# A two-helix minibinder on a Pedobacter sigma factor

The surface this binder covers is mostly helical, with hydrophobic patches bordered by charged side chains. It belongs to an ECF-subfamily RNA polymerase sigma-70 factor from Pedobacter. All structures and outcomes here are model predictions, not experimental measurements.

Target: MSNYREFSDVELIELLQSDGDFNGAFTVIYDHYFPPLVLHADRMLADMDLAKDIVQELFTKLFQQRKDIHINTSLKSYLYAAVRNRVFDNLKHAKVKMIYAEDFFAYVKDSPELADELVCLKELAKVIDSEIEKMPPKMREIFELSRKQFVSQKEIAKMLNVSENTVNNQIQRAIKKLRNNDFLQTRLIF

Starting binder, 64 residues: MSEKRYELAINAYFYFKWKKRFEKAMEKLDKGGGDFSEDDLIEASHAYRQLEKSAEVIKKLLEQ

Co-folded model of the target and the binder:
């Protein structure tokens, strides 16, 4: 049992796919690869819980289908590629959900506050683009971190080495510039 | 009142920016035929997460 930790990946794969102590082989492979594979998945997903779920599903399938898997490369390369493929499958599922049932458009259609604005979204986007481009560089950076990237004012202050009051003041001034735009006032009054 | 409308417009603006980025990233991944980079997955994941955050902010604003 403890000697399996001295096995090469090739020896571990052979044991895993055998009728011998495949549980021992699996345990060594799991202990070695689970932590770095989770970090790999989390780097791509930025979601530790989802990363753990994806890697756990990978190992569950590896064990269940141990005799049927075909490893043409190294075990490491196989496992890292399998994680990437499962991340991609997760994103394909998210894309399908976005298109069919719970899309932002379906939700917004039931809101009279945004219904007319979707008709003119290209015109609104051009005006908003222009106003953002007119912002002083520091104001634009702070505004986008807050509204595009959803960074808290406390974190923005830390990132940019400025006070939270400065961050808040810049955000309020950015909003005021957008609010004072004649086209946006006309379209958003109602 | 008027602040709510401007916040909705701003968040809708960034929602569609992220949606476009996500769709572009997914199209690139689909065309790769399994030969895709980790950076492409990071871009798609990031865009989707920001898209979800924008949608949640809009949802909360509408519930006010």
């Amino acid at each position: 049992m403890s000697n399996y930790r001295e096995f090469s990946d090739v020896e571990l794969i052979e044991l895993l796919q055998s009728d011998g102590d495949f549980n021992g082989a699996f345990t060594v492979i799991y202990d070695h690869y689970f932590p770095p594979l989770v970090l790999h998945a989390d780097r791509m997903l930025a979601d530790m819980d989802l990363a753990k779920d994806i890697v756990q599903e990978l190992f569950t399938k590896l064990f269940q289908q141990r005799k049927d898997i075909h490893i043409n490369t190294s075990l490491k390369s196989y496992l890292y590629a399998a994680v990437r493929n499962r991340v991609f499958d997760n994103l394909k599922h998210a894309k399908v959900k976005m298109i069919y049932a719970e899309d932002f458009f379906a939700y917004v259609k039931d809101s009279p506050e945004l219904a007319d604005e979707l008709v003119c979204l290209k015109e609104l986007a051009k005006v908003i683009d222009s106003e953002i481009e007119k912002m002083p560089p520091k104001m634009r950076e702070i505004f986008e971190l807050s509204r595009k990237q959803f960074v808290s004012q406390k974190e923005i202050a830390k990132m940019l080495n400025v006070s939270e009051n400065t961050v808040n003041n810049q955000i309020q001034r950015a909003i005021k510039k957008l609010r004072n735009n004649d086209f946006l006032q006309t379209r958003l009054i109602f | 009142m008027s602040e709510k409308r401007y916040e909705l417009a701003i968040n809708a603006y960034f929602y569609f920016k992220w949606k476009k980025r996500f769709e572009k990233a997914m199209e690139k991944l689909d065309k790769g035929g399994g030969d895709f980079s980790e950076d492409d997955l990071i871009e798609a994941s990031h865009a989707y997460r920001q898209l979800e955050k924008s949608a949640e902010v809009i949802k909360k604003l509408l519930e006010q």

Each variant is built on the incumbent, the best design so far, and compared with it. Mutations are always in the binder.

## The long face of helix 1

Q: Tyr6 lies against target Leu178, Arg179 and Leu188. Tyr13 sits among target Ala125, Ile128 and Ile132, hydrogen-bonding to Asp129, while Tyr48 on helix 2 meets target Ala94. Is predicted binding worse or better after tyrosine 6 to glutamine, tyrosine 13 to phenylalanine and tyrosine 48 to phenylalanine?

A: Worse, so the starting design stays. The pose shifts, and Gln6 reaches only target Phe190. Both phenylalanines keep their packing, but Phe13 lacks the hydroxyl that bonded to Asp129. No single mutation can be blamed.

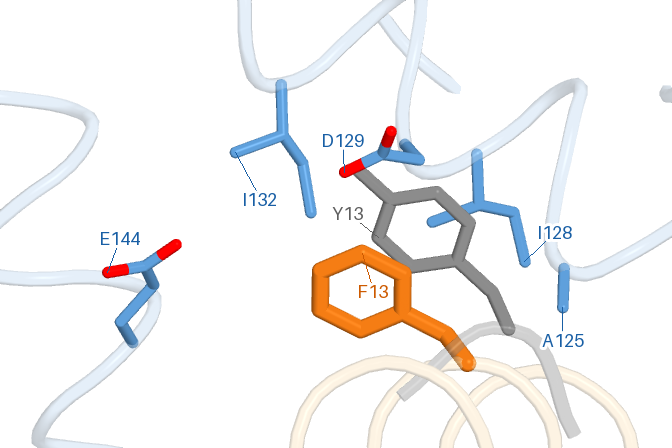
Tyrosine 13 to phenylalanine near target Ile128, Asp129 and Ile132, with the old side chain gray, the new one orange and target residues blue. In every panel, a dashed line is a polar contact in that particular model; the description keeps to bonds found in a majority of the models.

Q: Ala9 touches target Leu188. Is alanine 9 to leucine expected to keep, gain or lose binding?

A: It is likely to gain, and becomes the incumbent. Leu9 also reaches target Ile128, plausibly filling hydrophobic space that a methyl group leaves open. The gain comes although binder Asp30 loses its salt bridge to target Lys95.

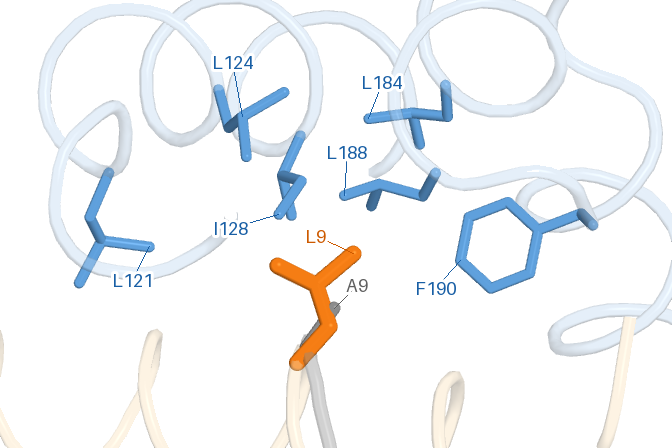
Alanine 9 to leucine near target Ile128 and Leu188.

## The patch around target Phe88

Q: Leu29 on helix 1 rests against target Phe88. On helix 2, Leu41 nestles among target Met44, Arg84, Val87 and Phe88, and Tyr48 meets target Ala94. Are leucine 29 to isoleucine, leucine 41 to methionine and tyrosine 48 to isoleucine together predicted to strengthen or weaken binding?

A: They are predicted to weaken it. Both isoleucines keep their partners, but Met41 loses Arg84, and binder Phe36 leaves target Asn85 and Phe88. This patch may be sensitive to shape as well as hydrophobicity.

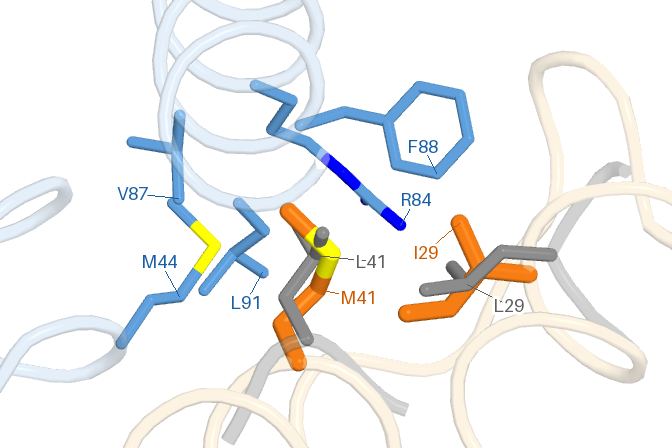
Leucine 41 to methionine and leucine 29 to isoleucine near target Met44, Val87 and Phe88.

Q: Leu41 occupies that same patch, while farther along helix 2, Leu51 touches target Met98 and Lys53 touches target Phe150. Do leucine 41 to alanine, leucine 51 to methionine and lysine 53 to threonine make a weaker or stronger predicted partner?

A: Weaker, it appears. Ala41 loses Arg84 and Val87, Met51 keeps Met98, and Thr53 merely grazes target Gln149. Binder Trp18 also lets go of target Lys148. The shorter side chains probably leave gaps.

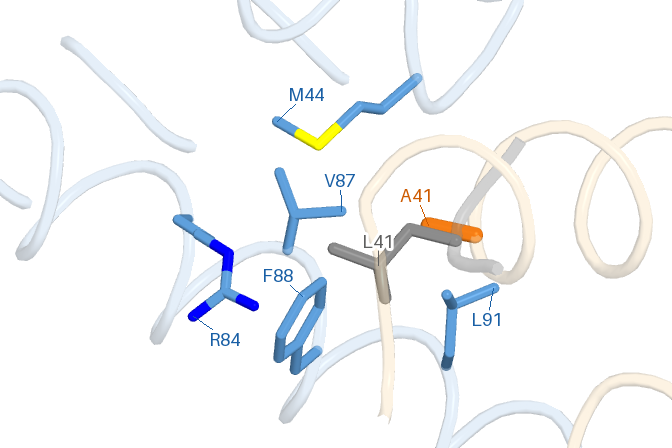
Leucine 41 to alanine near target Met44, Arg84, Val87 and Phe88.

## The first turns of helix 1

Q: Leu9 spans target Ile128 and Leu188, Tyr13 bonds to target Asp129, and Ser54 on helix 2 brushes target Phe150. Are leucine 9 to valine, tyrosine 13 to phenylalanine and serine 54 to alanine favourable or unfavourable for predicted binding?

A: Unfavourable. Ala54 settles against Phe150, but Val9 falls short of Ile128 and Phe13 forfeits the hydrogen bond. That bond is a suspect, since both weakened variants containing Phe13 lack it.

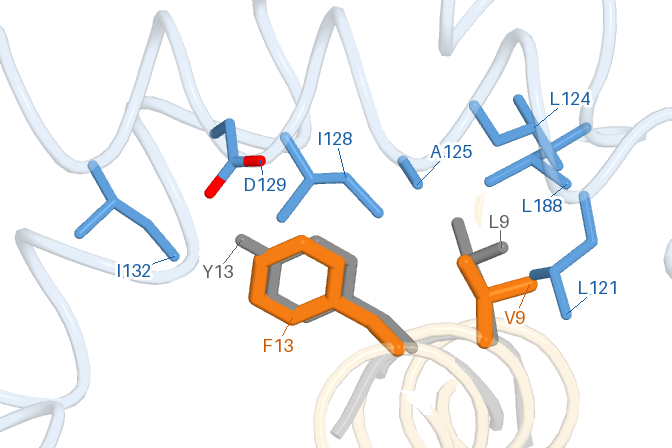
Tyrosine 13 to phenylalanine and leucine 9 to valine near target Ile128, Asp129 and Leu188.

Q: Arg5 forms a salt bridge with target Glu117, Arg21 sits near the like-charged target Lys148, and Lys59 on helix 2 touches target Tyr107. What is the call on arginine 5 to serine, arginine 21 to isoleucine and lysine 59 to methionine: keep, cut or indifferent?

A: Cut; predicted binding worsens. Ser5 and Ile21 find no lasting partner, and Met59 moves to target Tyr100. Losing the bridge may outweigh any relief from repulsion.

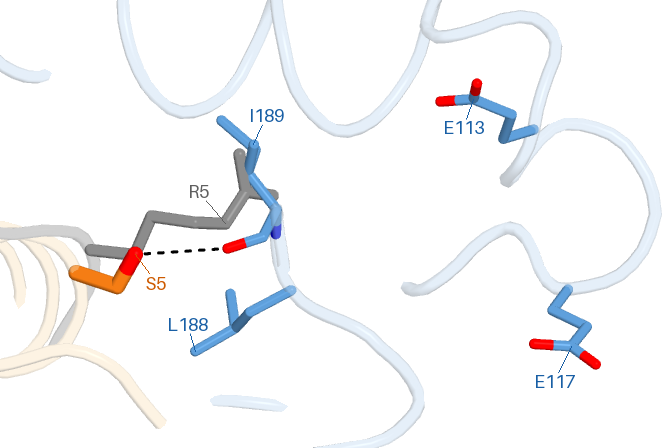
Arginine 5 to serine near target Glu113 and Glu117.

Q: With Arg5 still bridging to target Glu117, is predicted binding worse or better after arginine 5 to glutamate alone?

A: Far worse. Glu5 makes no stable contact, and binder Ile10 and Phe16 lose target Arg147 and Leu121, respectively. In this pose, the reversal probably turns attraction into repulsion.

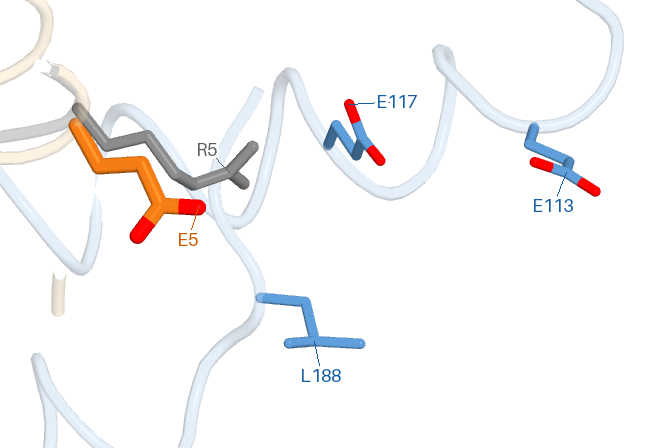
Arginine 5 to glutamate near target Glu113 and Glu117.

## Beside target Leu91

Q: Ala44 on helix 2 just grazes target Leu91. Is alanine 44 to tyrosine expected to keep, gain or lose binding?

A: It is likely to lose a great deal. Tyr44 presses against Leu91 and hydrogen-bonds to its backbone, but binder Met26 loses target Phe88, Leu91 and Lys92. The ring seems to crowd out a useful neighbour.

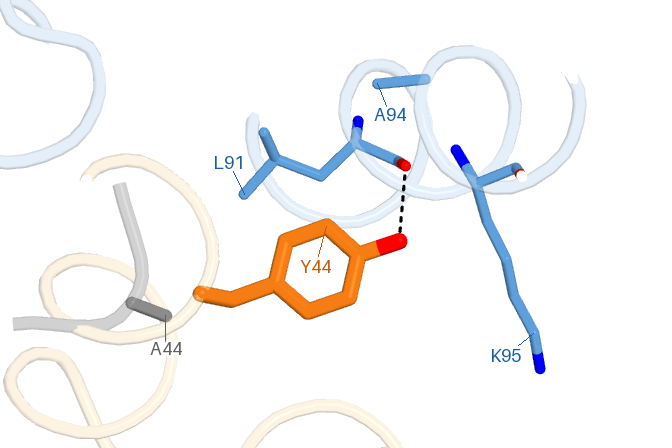
Alanine 44 to tyrosine near target Leu91, Ala94 and Lys95.

## Along helix 1

Q: Tyr6 now lies against target Ile175, Leu178 and Arg179. Is tyrosine 6 to leucine predicted to strengthen or weaken binding?

A: Neither; predicted binding stays about the same, and the incumbent stands. Leu6 retains only Arg179, suggesting that the ring is dispensable.

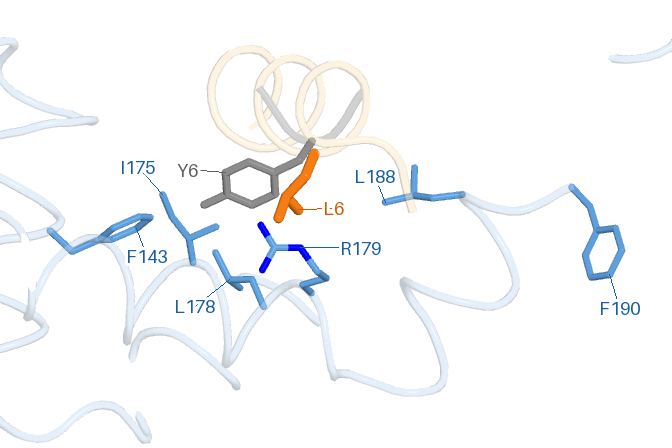
Tyrosine 6 to leucine near target Ile175, Leu178 and Arg179.

Q: Tyr6 has those same partners, Asn11 skims target Phe150, and Ala12 skims target Leu118 and Leu121. Do tyrosine 6 to leucine, asparagine 11 to alanine and alanine 12 to isoleucine make a weaker or stronger predicted partner?

A: Stronger, it appears, and all three join Leu9 in the new incumbent. Leu6 touches target Arg179 and Leu188, and binder Gln50 gains a hydrogen bond to target Gln149. Ala11 has no lasting partner and Ile12 only grazes Leu121, so contacts explain little. Leu6 alone is neutral, which points to the other mutations or the combination; alanine's preference for helices might help.

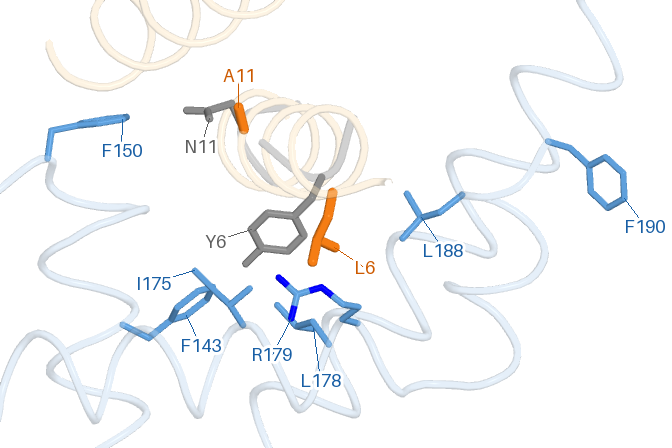
Tyrosine 6 to leucine and asparagine 11 to alanine near target Phe150, Arg179 and Leu188.

Q: Ile12 grazes target Leu121; on helix 2, Tyr48 meets target Ala94 and Leu51 now has no regular partner. Are isoleucine 12 to methionine, tyrosine 48 to phenylalanine and leucine 51 to isoleucine favourable or unfavourable for predicted binding?

A: Neither; they look neutral and are not adopted. Met12 brushes Leu121, Phe48 brushes target Leu91, and Ile51 stays unengaged. Such peripheral positions seem to tolerate similar side chains.

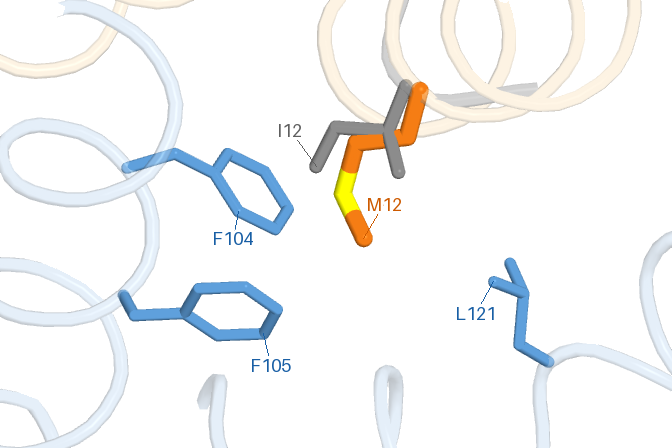
Isoleucine 12 to methionine near target Phe104, Phe105 and Leu121.

Q: In this incumbent, Arg5 only skims target Leu188, Ile189 and Phe190. What is the call on arginine 5 to glutamate: keep, cut or indifferent?

A: Indifferent; predicted binding is flat, and Arg5 stays. Glu5 grazes Leu188. The mutation that was so costly earlier probably matters little because there is no longer a Glu117 bridge to break.

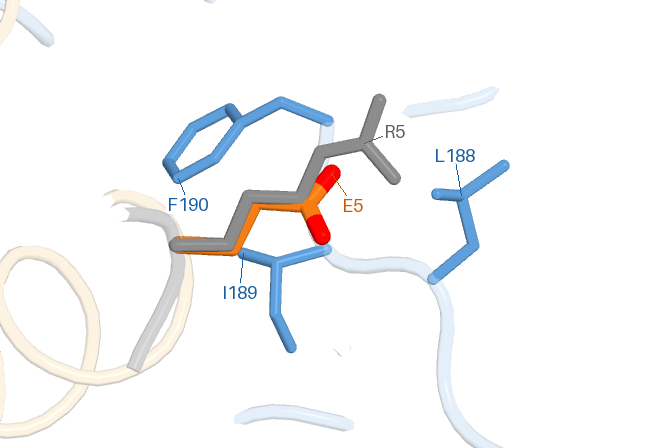
Arginine 5 to glutamate near target Leu188, Ile189 and Phe190.

Q: Tyr15 lightly touches target Ala101. Is predicted binding worse or better after tyrosine 15 to phenylalanine?

A: About the same, so Tyr15 remains. Phe15 gains target Phe105 as binder Phe16 loses it, apparently an even trade.

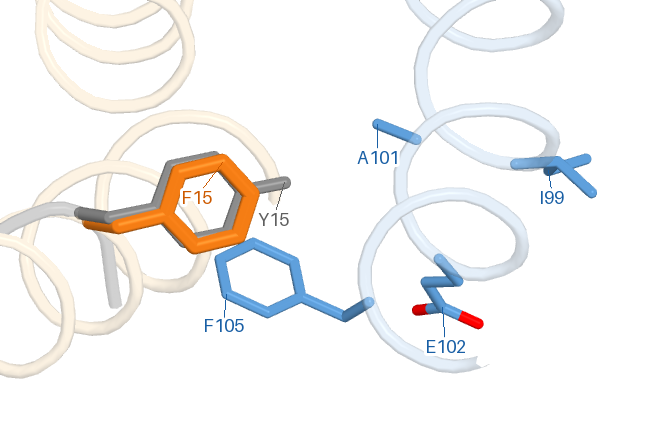
Tyrosine 15 to phenylalanine near target Ala101 and Phe105.

Q: Tyr13 bonds to target Asp129, Phe14 lies against target Phe143, Arg147 and Lys148, and Glu23 brushes target Met98. Are tyrosine 13 to phenylalanine, phenylalanine 14 to asparagine and glutamate 23 to lysine expected to keep, gain or lose binding?

A: They are likely to lose heavily. Phe13 loses the hydrogen bond and target Ile132, and binder Lys17 loses its bridge to Asp129. Asn14 bonds to the Arg147 backbone but abandons Phe143, while Lys23 finds no partner. Disrupting both neighbouring aromatic sites is the probable cause.

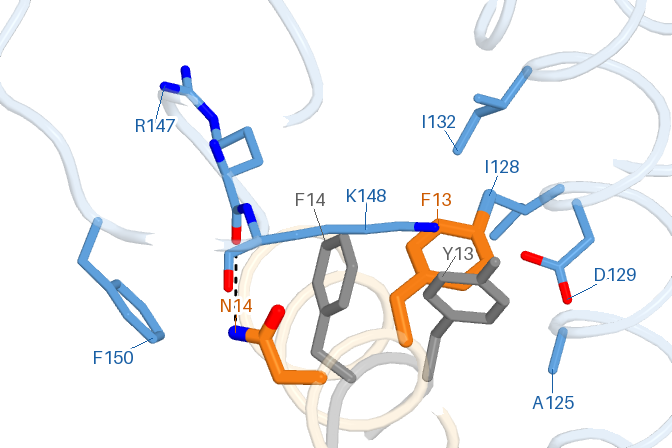
Tyrosine 13 to phenylalanine and phenylalanine 14 to asparagine near target Asp129, Arg147 and Lys148.

## The charged rim near target Arg43

Q: Leu9 now only grazes target Leu124, Ile128 and Leu188. On helix 2, Glu38 touches target His40 and Met44 and bridges to Arg43, while Leu51 is unengaged. Are leucine 9 to threonine, glutamate 38 to aspartate and leucine 51 to arginine predicted to strengthen or weaken binding?

A: Neither; predicted binding stays about the same, and the incumbent stands. Thr9 hydrogen-bonds to target Glu117, Asp38 bridges to target Arg84 instead, and Arg51 reaches target Met98. New contacts may offset those lost.

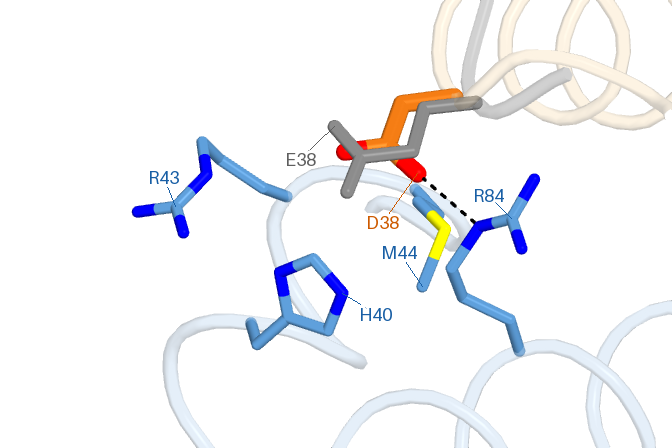
Glutamate 38 to aspartate near target Arg43 and Arg84.

## The whole interface

The best design carries tyrosine 6 to leucine, alanine 9 to leucine, asparagine 11 to alanine and alanine 12 to isoleucine. It is predicted to bind far better than the starting design, with a confidently modelled interface.

Final binder: MSEKRLELLIAIYFYFKWKKRFEKAMEKLDKGGGDFSEDDLIEASHAYRQLEKSAEVIKKLLEQ

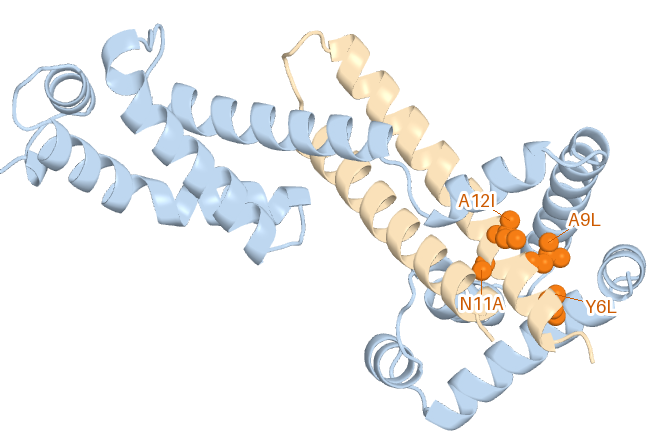
The final complex, with the target pale blue, the binder pale orange and side chains that differ from the start as orange spheres.

The predictions favor aromatics in the middle of helix 1: Tyr13 against target Ile128 and Ile132 with its hydroxyl on Asp129, and Phe14 against target Phe143 and Arg147. Around target Met44, Phe88 and Leu91, they favor closely fitting hydrophobics: binder Met26, Leu29, Phe36 and Leu41. Evidence for both groups comes largely from contacts and combined mutations.

Leucine beats alanine at binder position 9, although threonine is tolerated in one later combination. Leu6, Ala11 and Ile12 help as a set. In the final model, binder Glu3, Glu7, Lys17 and Glu38 pair with target Arg179, Arg147, Asp129 and Arg43, respectively.

The predictions argue against a bulky ring at binder position 44, against stripping Tyr13's hydroxyl or Phe14's ring, and against an acid at position 5 when Arg5 bridges to target Glu117.